Designing a nanobody against cytochrome-b5 reductase from Thripinae

The starting design was a 120-residue nanobody set against the helices, strands and loops of one face of this reductase.

Target: MYRPNAEAGFPDGGKMSKVLDALKPGDKIDARGPTGRFFYRGNGKLAFKKDKKDPEPTVFHDVKKVIMLAGGSGITPMLQLIKHVVGDPTDDTKLELLFANKSEEDIMLRDQLEALAAKHPDQLKIWYTVDKAPAGWAYSQGFISADMIKQHLSPAAADTFVFLCGPKPMIQHACAPALKALGFPEDRIHKF

Starting nanobody: EVQLVESGGGLVQAGGSLRLSCAASGFTIINSHSYWYRQAPGKEREWVAAISFSGYTVYADSVKGRFTISRDNSKNTVYLQMNSLKPEDTAVYYCNVRRYLGRFRYDNYWGQGTQVTVSS

Computed backbone of the complex, before any changes:
């Protein structure tokens, strides 16, 4: 079935076209993961699509807090989300980051992360854990654990969404078991 | 009884230096993030520098290479060394200390500010 002007983009699309416009490629953040794509639409609105053409996206309208568990280079999509949220003065979504690395020297993008947290102190909060801590280290040491999440992050709540990005062992053996033990709903956890 | 008191402001010519101090009393700055902000006449308060409770320092682009934040836990004091001052650095400078309470909650303390005036 053709739309006569599908190539030119009809100004008056059907109901399905309006849903696609709400979720079209180029929403502020397009994050690919093993199971599909997440789109951040601003102000705590998230959508999940199996692929760009998914006609039945799962939509989350009620997210007020985003928890990010990152390891190593997994910080990169987290920083993109952080910049997008804090760079929009109308977006009051709260952001919490727990960033795992082997050592303090391995913390990527730290200047940007610390500057963003300093500029937006009520909106962005950052905690670190490292495997090998230097003297005077005031953050956490060791693998992400249920105790670490409980001590430093907000508890599970209906308005909270969790993103995971990092080494497969961190996600599978540290983050997922800890989040499950703490009662975070699986349908509100997304692995990048 | 809880106070942050800034000092060391004043009038200085462009190219000069000042050292600001922020002394905390009634609480310890251990396990806290410490910040300097400034507010020029008619402008919103802007962030200048931060030192995390692990000692990591970060600066706004406008002051990088000229300003240095530091902390002396034994004196319960935060410092801002300001070198190569410019007229656009003229502002009231505020110290902010955020003491970590767990679960990303902080006790948030502000000083009353110290005036820095840089003449051309």
């Amino acid at each position: 079935m053709y739309r006569p002007n599908a190539e030119a983009g009809f100004p008056d699309g059907g109901k399905m076209s309006k849903v696609l416009d709400a979720l079209k490629p180029g929403d502020k953040i397009d994050a690919r993961g093993p199971t599909g794509r997440f789109f951040y639409r601003g102000n705590g609105k998230l959508a999940f699509k199996k692929d760009k053409k998914d006609p039945e996206p799962t939509v989350f309208h009620d997210v007020k807090k985003v928890i990010m568990l990152a390891g190593g280079s997994g910080i990169t999509p987290m920083l993109q989300l952080i910049k997008h949220v804090v760079g929009d003065p109308t977006d009051d979504t709260k952001l919490e980051l727990l960033f795992a690395n082997k050592s303090e020297e391995d913390i990527m993008l730290r200047d940007q992360l610390e500057a963003l947290a300093a500029k937006h102190p009520d909106q962005l909060k950052i905690w670190y854990t490292v495997d090998k801590a230097p003297a005077g280290w005031a953050y956490s040491q060791g693998f992400i654990s249920a105790d670490m999440i409980k001590q430093h992050l907000s508890p599970a709540a209906a308005d909270t969404f969790v993103f995971l990005c990092g080494p497969k062992p961190m996600i599978q053996h540290a983050c997922a078991p800890a989040l499950k033990a703490l009662g975070f709903p699986e349908d509100r956890i997304h692995k990048f | 009884e809880v106070q942050l008191v800034e000092s060391g402001g004043g009038l200085v010519q462009a190219g000069g230096s000042l050292r600001l101090s922020c002394a905390a009393s009634g609480f310890t700055i251990i396990n806290s993030h410490s910040y300097w902000y400034r507010q020029a006449p008619g402008k919103e308060r802007e962030w200048v520098a931060a030192i995390s409770f692990s000692g990591y320092t970060v600066y706004a682009d406008s002051v990088k290479g000229r300003f240095t934040i530091s902390r002396d836990n034994s004196k319960n004091t935060v410092y801002l060394q300001m070198n190569s001052l410019k007229p656009e650095d003229t502002a009231v400078y505020y110290c902010n200390v955020r003491r970590y309470l767990g679960r990303f909650r902080y006790d948030n303390y502000w000083g009353q500010g110290t005036q820095v005036t840089v003449s051309s």

All structures and outcomes here were computed, and none was measured in an experiment. Numbering is sequential along each chain and follows no antibody scheme.

The nanobody's Y35 in CDR1 and its framework residues Y37 and W47 gathered around target A118. CDR2 reached the target's helical R110, D111 and E114 and its aromatic W127, W137 and Y139. In CDR3, F104 lay against target E96, K125, I126, W127 and L153, while the loop's backbone hydrogen-bonded to that of target Q151 and H152. Each trial changed nanobody residues in the incumbent, the best design up to that point.

Trial 1. F104W/Y106L, both in CDR3, scored far below the starting design. L106 still rested on target K125, but W104 lost all of the phenylalanine's packing and its backbone bond with target H152, making only a backbone hydrogen bond to K125. The larger indole may have fitted poorly. The starting design stayed.

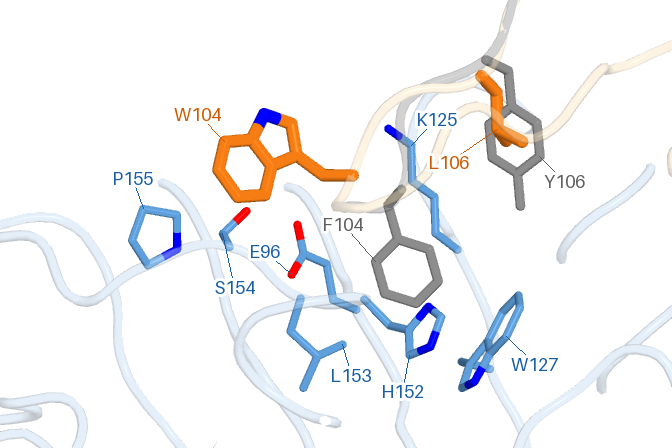
F104W/Y106L near target E96, K125 and W127, with old side chains gray, new ones orange and target residues blue. Throughout, dashed lines are the polar contacts of just the one model drawn; the text follows the consensus of the predictions, so the two can differ.

Trial 2. F53L/R103N scored above the incumbent and replaced it. In CDR2, L53 kept target W127 and Y139 but let go of A138. In CDR3, N103 preserved the arginine's bonds to the target backbone at K150 and Q151 and added one at L153. A short amide can both donate and accept hydrogen bonds, which may have suited this exposed backbone.

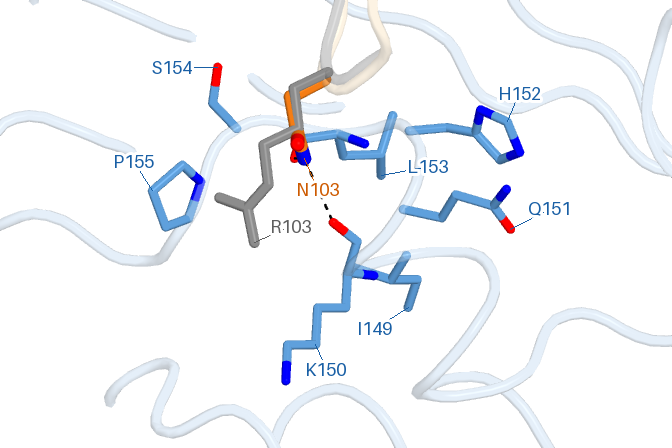
R103N beside target K150, Q151 and L153.

Trial 3. With L53F/V58K, the design scored far below the incumbent and was dropped. No reliable pose emerged, so contacts could not explain the loss. Phenylalanine had already been accommodated at 53, which cast suspicion on the long, charged lysine replacing a compact valine against target E114.

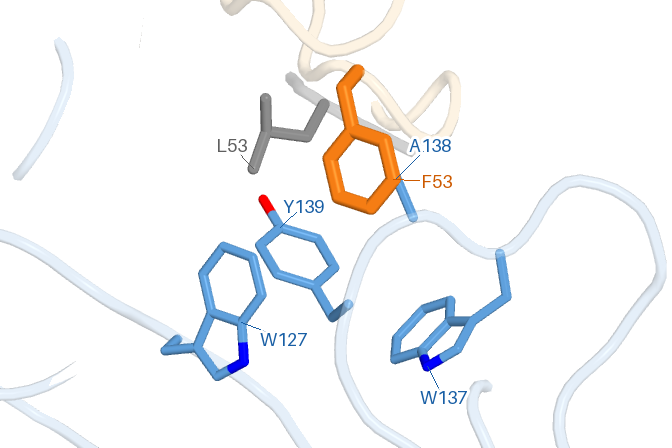
L53F laid onto the earlier design's pose, near target W127, A138 and Y139.

Trial 4. Y35L/R98L/F104L/Y106H scored far below the incumbent, which stood. L35 still met target A118, but L98 could not keep the salt bridge that R98 now made with target D122. L104 lost target I126, W127 and the backbone bond with H152, and H106 only grazed target K125. The nanobody's N103 also lost two hydrogen bonds. CDR3 apparently loosened at several points together.

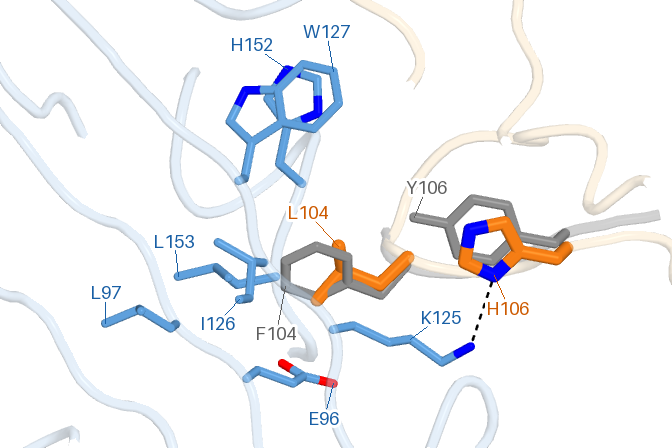
F104L/Y106H near target K125, I126, W127 and H152.

Trial 5. S52M/S54D, both in CDR2, scored above the incumbent and was carried forward. M52 packed on target E114, which the serine had hardly reached. D54 turned a hydrogen bond with target R110 into a salt bridge and stayed against W137 and Y139. Added packing and charge pairing plausibly outweighed the like charge of nearby target E104.

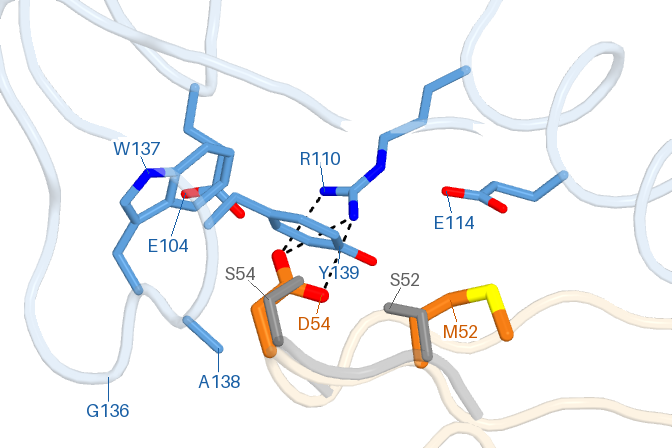
S52M/S54D among target E104, R110, E114 and Y139.

Trial 6. Y56F/N103R scored about level with the incumbent and was not adopted. Lacking the hydroxyl, F56 traded a hydrogen bond to target D111 for packing, while R103 gave up the bond to target L153. Neither bond seemed essential here, a caution against crediting asparagine alone for trial 2.

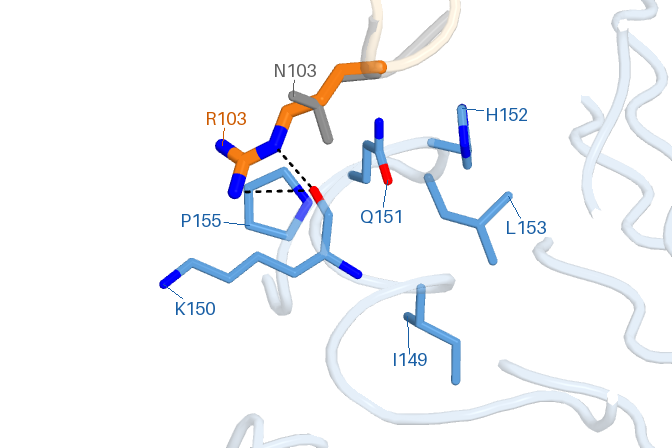
N103R beside target K150, Q151 and L153.

Trial 7. D54E/T57M/V58A/Y106L scored far below the incumbent and was discarded. The pose shifted. E54, one carbon longer than aspartate, lost target R110 and W137 and bonded to the backbone of A138. A58 withdrew from target D111, E114 and A115, neither M57 nor L106 found a lasting partner, and framework Y37 lost its bond to target A118. Keeping the negative charge was not enough to keep the salt bridge.

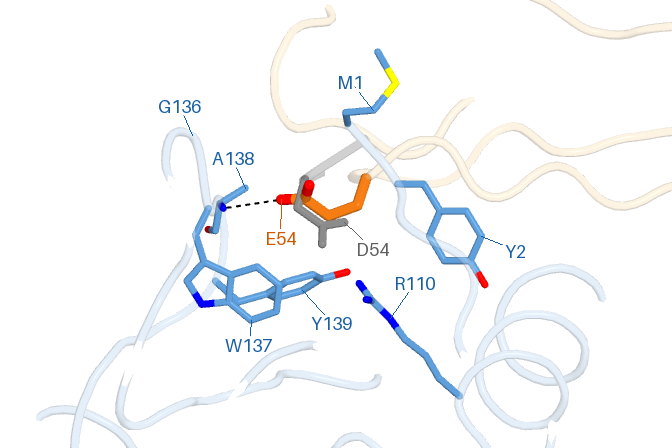
D54E near target R110, W137, A138 and Y139.

Trial 8. M52F/D54S/V58I/N103R also scored far below the incumbent and was set aside. With no dependable pose, the cause remained open. S54 and R103 had both been tolerated before, so the bulkier F52 or I58 may have crowded the target helix around E114.

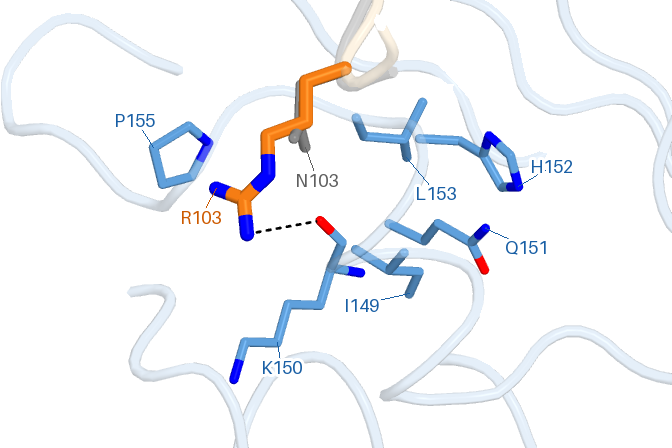
N103R with target K150, Q151 and H152.

Trial 9. The incumbent held against D54F/F104W, which scored far below it. F54 packed on target E104, P134, G136 and W137 but had no charge to pair with R110. W104 packed on the target this time and hydrogen-bonded to E96, yet again missed I126, W127 and the backbone bond with H152. The new contacts apparently did not make up for those lost.

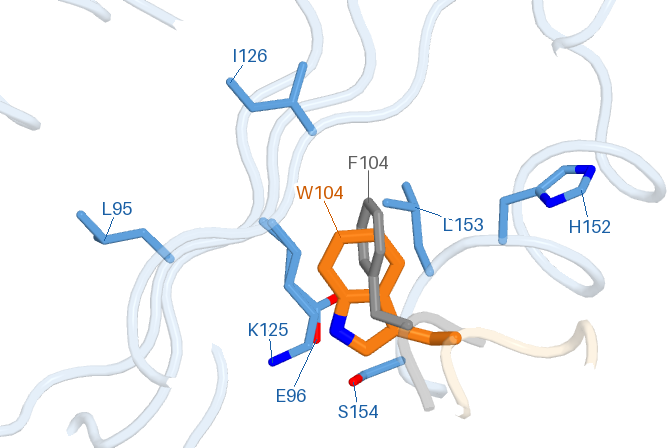
F104W near target E96, K125, I126 and H152.

Trial 10. I30T/L53I/Y56H/F104M scored above the incumbent and took its place. T30 in CDR1, like the isoleucine, made no stable target contact. I53 exchanged target W127 for A138, and H56 kept target R110 and the hydrogen bond to D111 while leaving E114. M104 retained all of the phenylalanine's contacts, perhaps because its flexible chain could follow the same surface. The contacts did not reveal which change brought the gain.

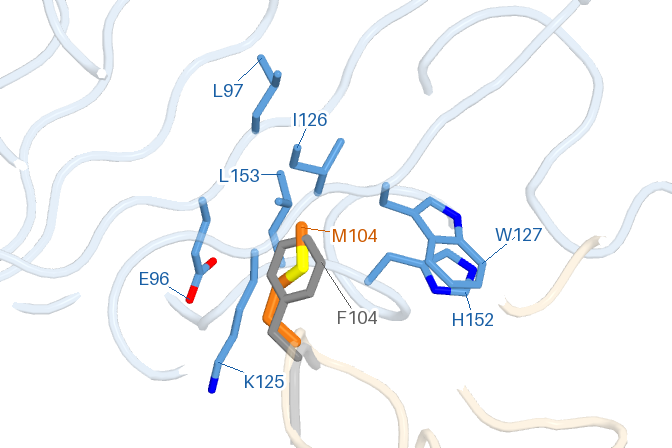
F104M against target E96, K125, I126, W127 and L153.

Trial 11. Y35F/G102T scored about even with the incumbent, so neither change was kept. F35 packed on target A118 as tyrosine had, suggesting that the hydroxyl was dispensable. In CDR3, T102 added a hydrogen bond to the backbone of target Q151, without evident benefit overall.

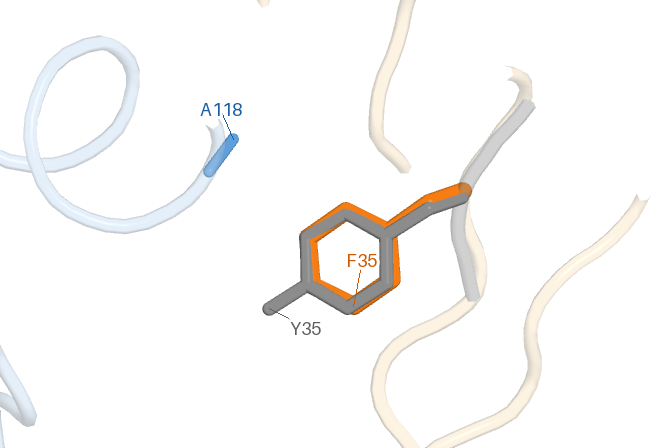
Y35F beside target A118.

Trial 12. D54K/R98K scored far below the incumbent and went no further. With its charge reversed, position 54 paired with target E104 in place of R110 and left A138 and Y139, and the pose shifted. K98 stayed on target P121 but lost the salt bridge to D122, perhaps lacking arginine's reach. The new ion pair seemed a poor substitute for the two original ones.

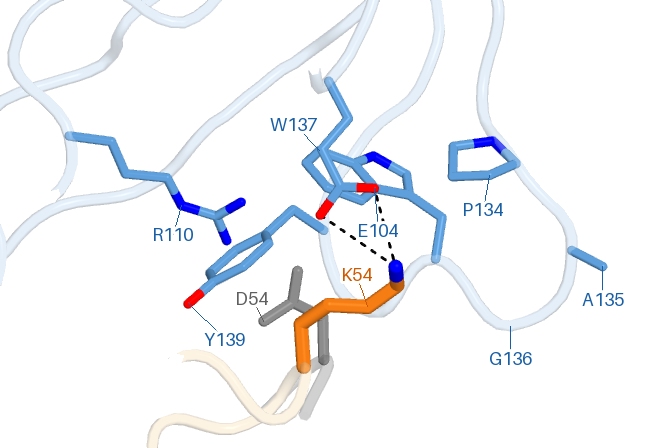
D54K near target E104, R110 and W137.

Trial 13. D54N/N103K/M104L/Y106M scored below the incumbent, which remained. Neutral N54 hydrogen-bonded to target E104 and R110 but gave up the salt bridge. K103 kept only the backbone bond with target Q151, and M106 scarcely met target K125. As in trial 4, L104 missed target I126, W127 and the bond with H152, suggesting that leucine's short, branched shape could not span this patch.

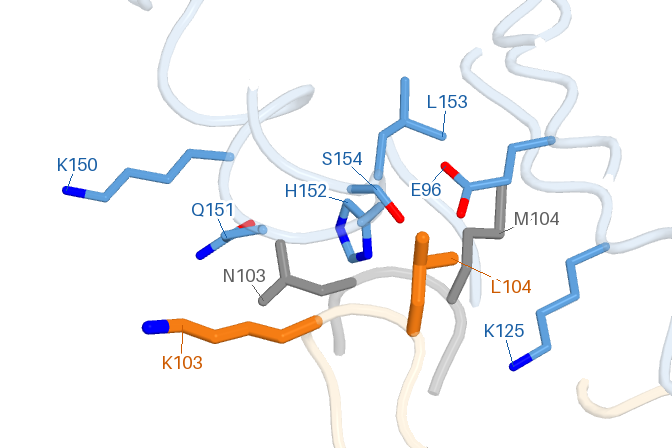
N103K/M104L near target K125, Q151, H152 and L153.

Trial 14. V58R/N103E scored far below the incumbent and was rejected. The nanobody took a different pose altogether, with R58 forming a salt bridge to target D92 and E103 lying against target G36, F39 and Y40. A long cation at 58 may again have disturbed the fit, or an acid at 103 may have been repelled by backbone carbonyls.

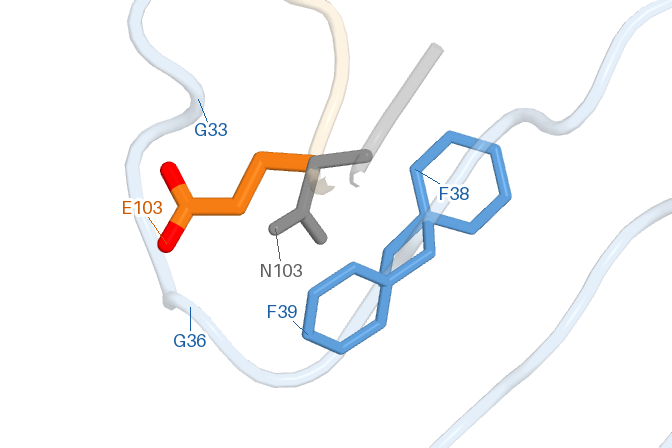
N103E near target G36 and F39, with the old binder laid onto the new pose.

Trial 15. I53L/Y106Q scored on a par with the incumbent and did not displace it. L53 swapped target A138 back for W127 while keeping Y139, and Q106 packed on target K125 as tyrosine had. Both positions appeared to allow some latitude.

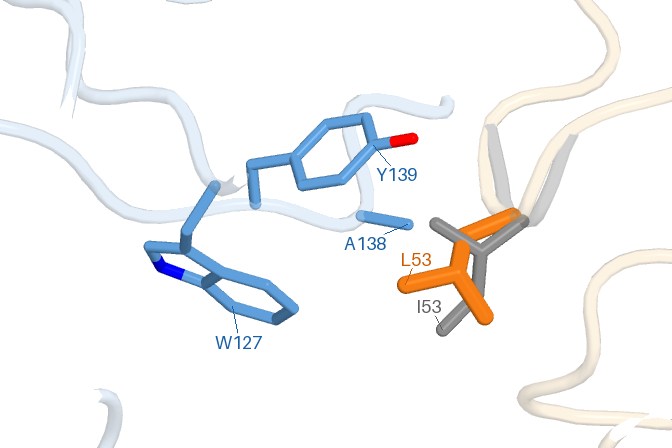
I53L beside target W127, A138 and Y139.

The best design was that of trial 10, carrying I30T/S52M/F53I/S54D/Y56H/R103N/F104M. It scored far above the start, and its interface was predicted with confidence.

Final nanobody: EVQLVESGGGLVQAGGSLRLSCAASGFTITNSHSYWYRQAPGKEREWVAAIMIDGHTVYADSVKGRFTISRDNSKNTVYLQMNSLKPEDTAVYYCNVRRYLGNMRYDNYWGQGTQVTVSS

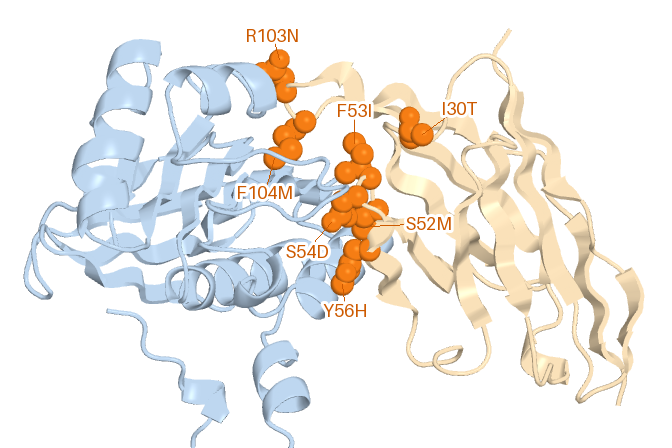
The final complex, with the target pale blue, the nanobody pale orange and side chains that differ from the start as orange spheres.

Because changes always came in groups, the preferences at single positions are inferences. In CDR3, the predictions favored methionine or phenylalanine at 104, reaching target I126 and W127 while the backbone bonded with H152. They also favored R98 facing target D122, and asparagine or arginine at 103 along the target backbone at K150 and Q151. In CDR2 they favored aspartate at 54 against target R110, methionine at 52 and valine at 58 on the target helix at E114, and isoleucine or leucine at 53 on target Y139. Aromatic residues suited position 56 near target R110 and position 35 on target A118, where framework Y37 and W47 completed the interface. The substitutions to avoid, on these predictions, were tryptophan or leucine at 104, long or bulky residues at 54, leucine or lysine at 98, and any departure from valine tried at 58, especially a positive charge.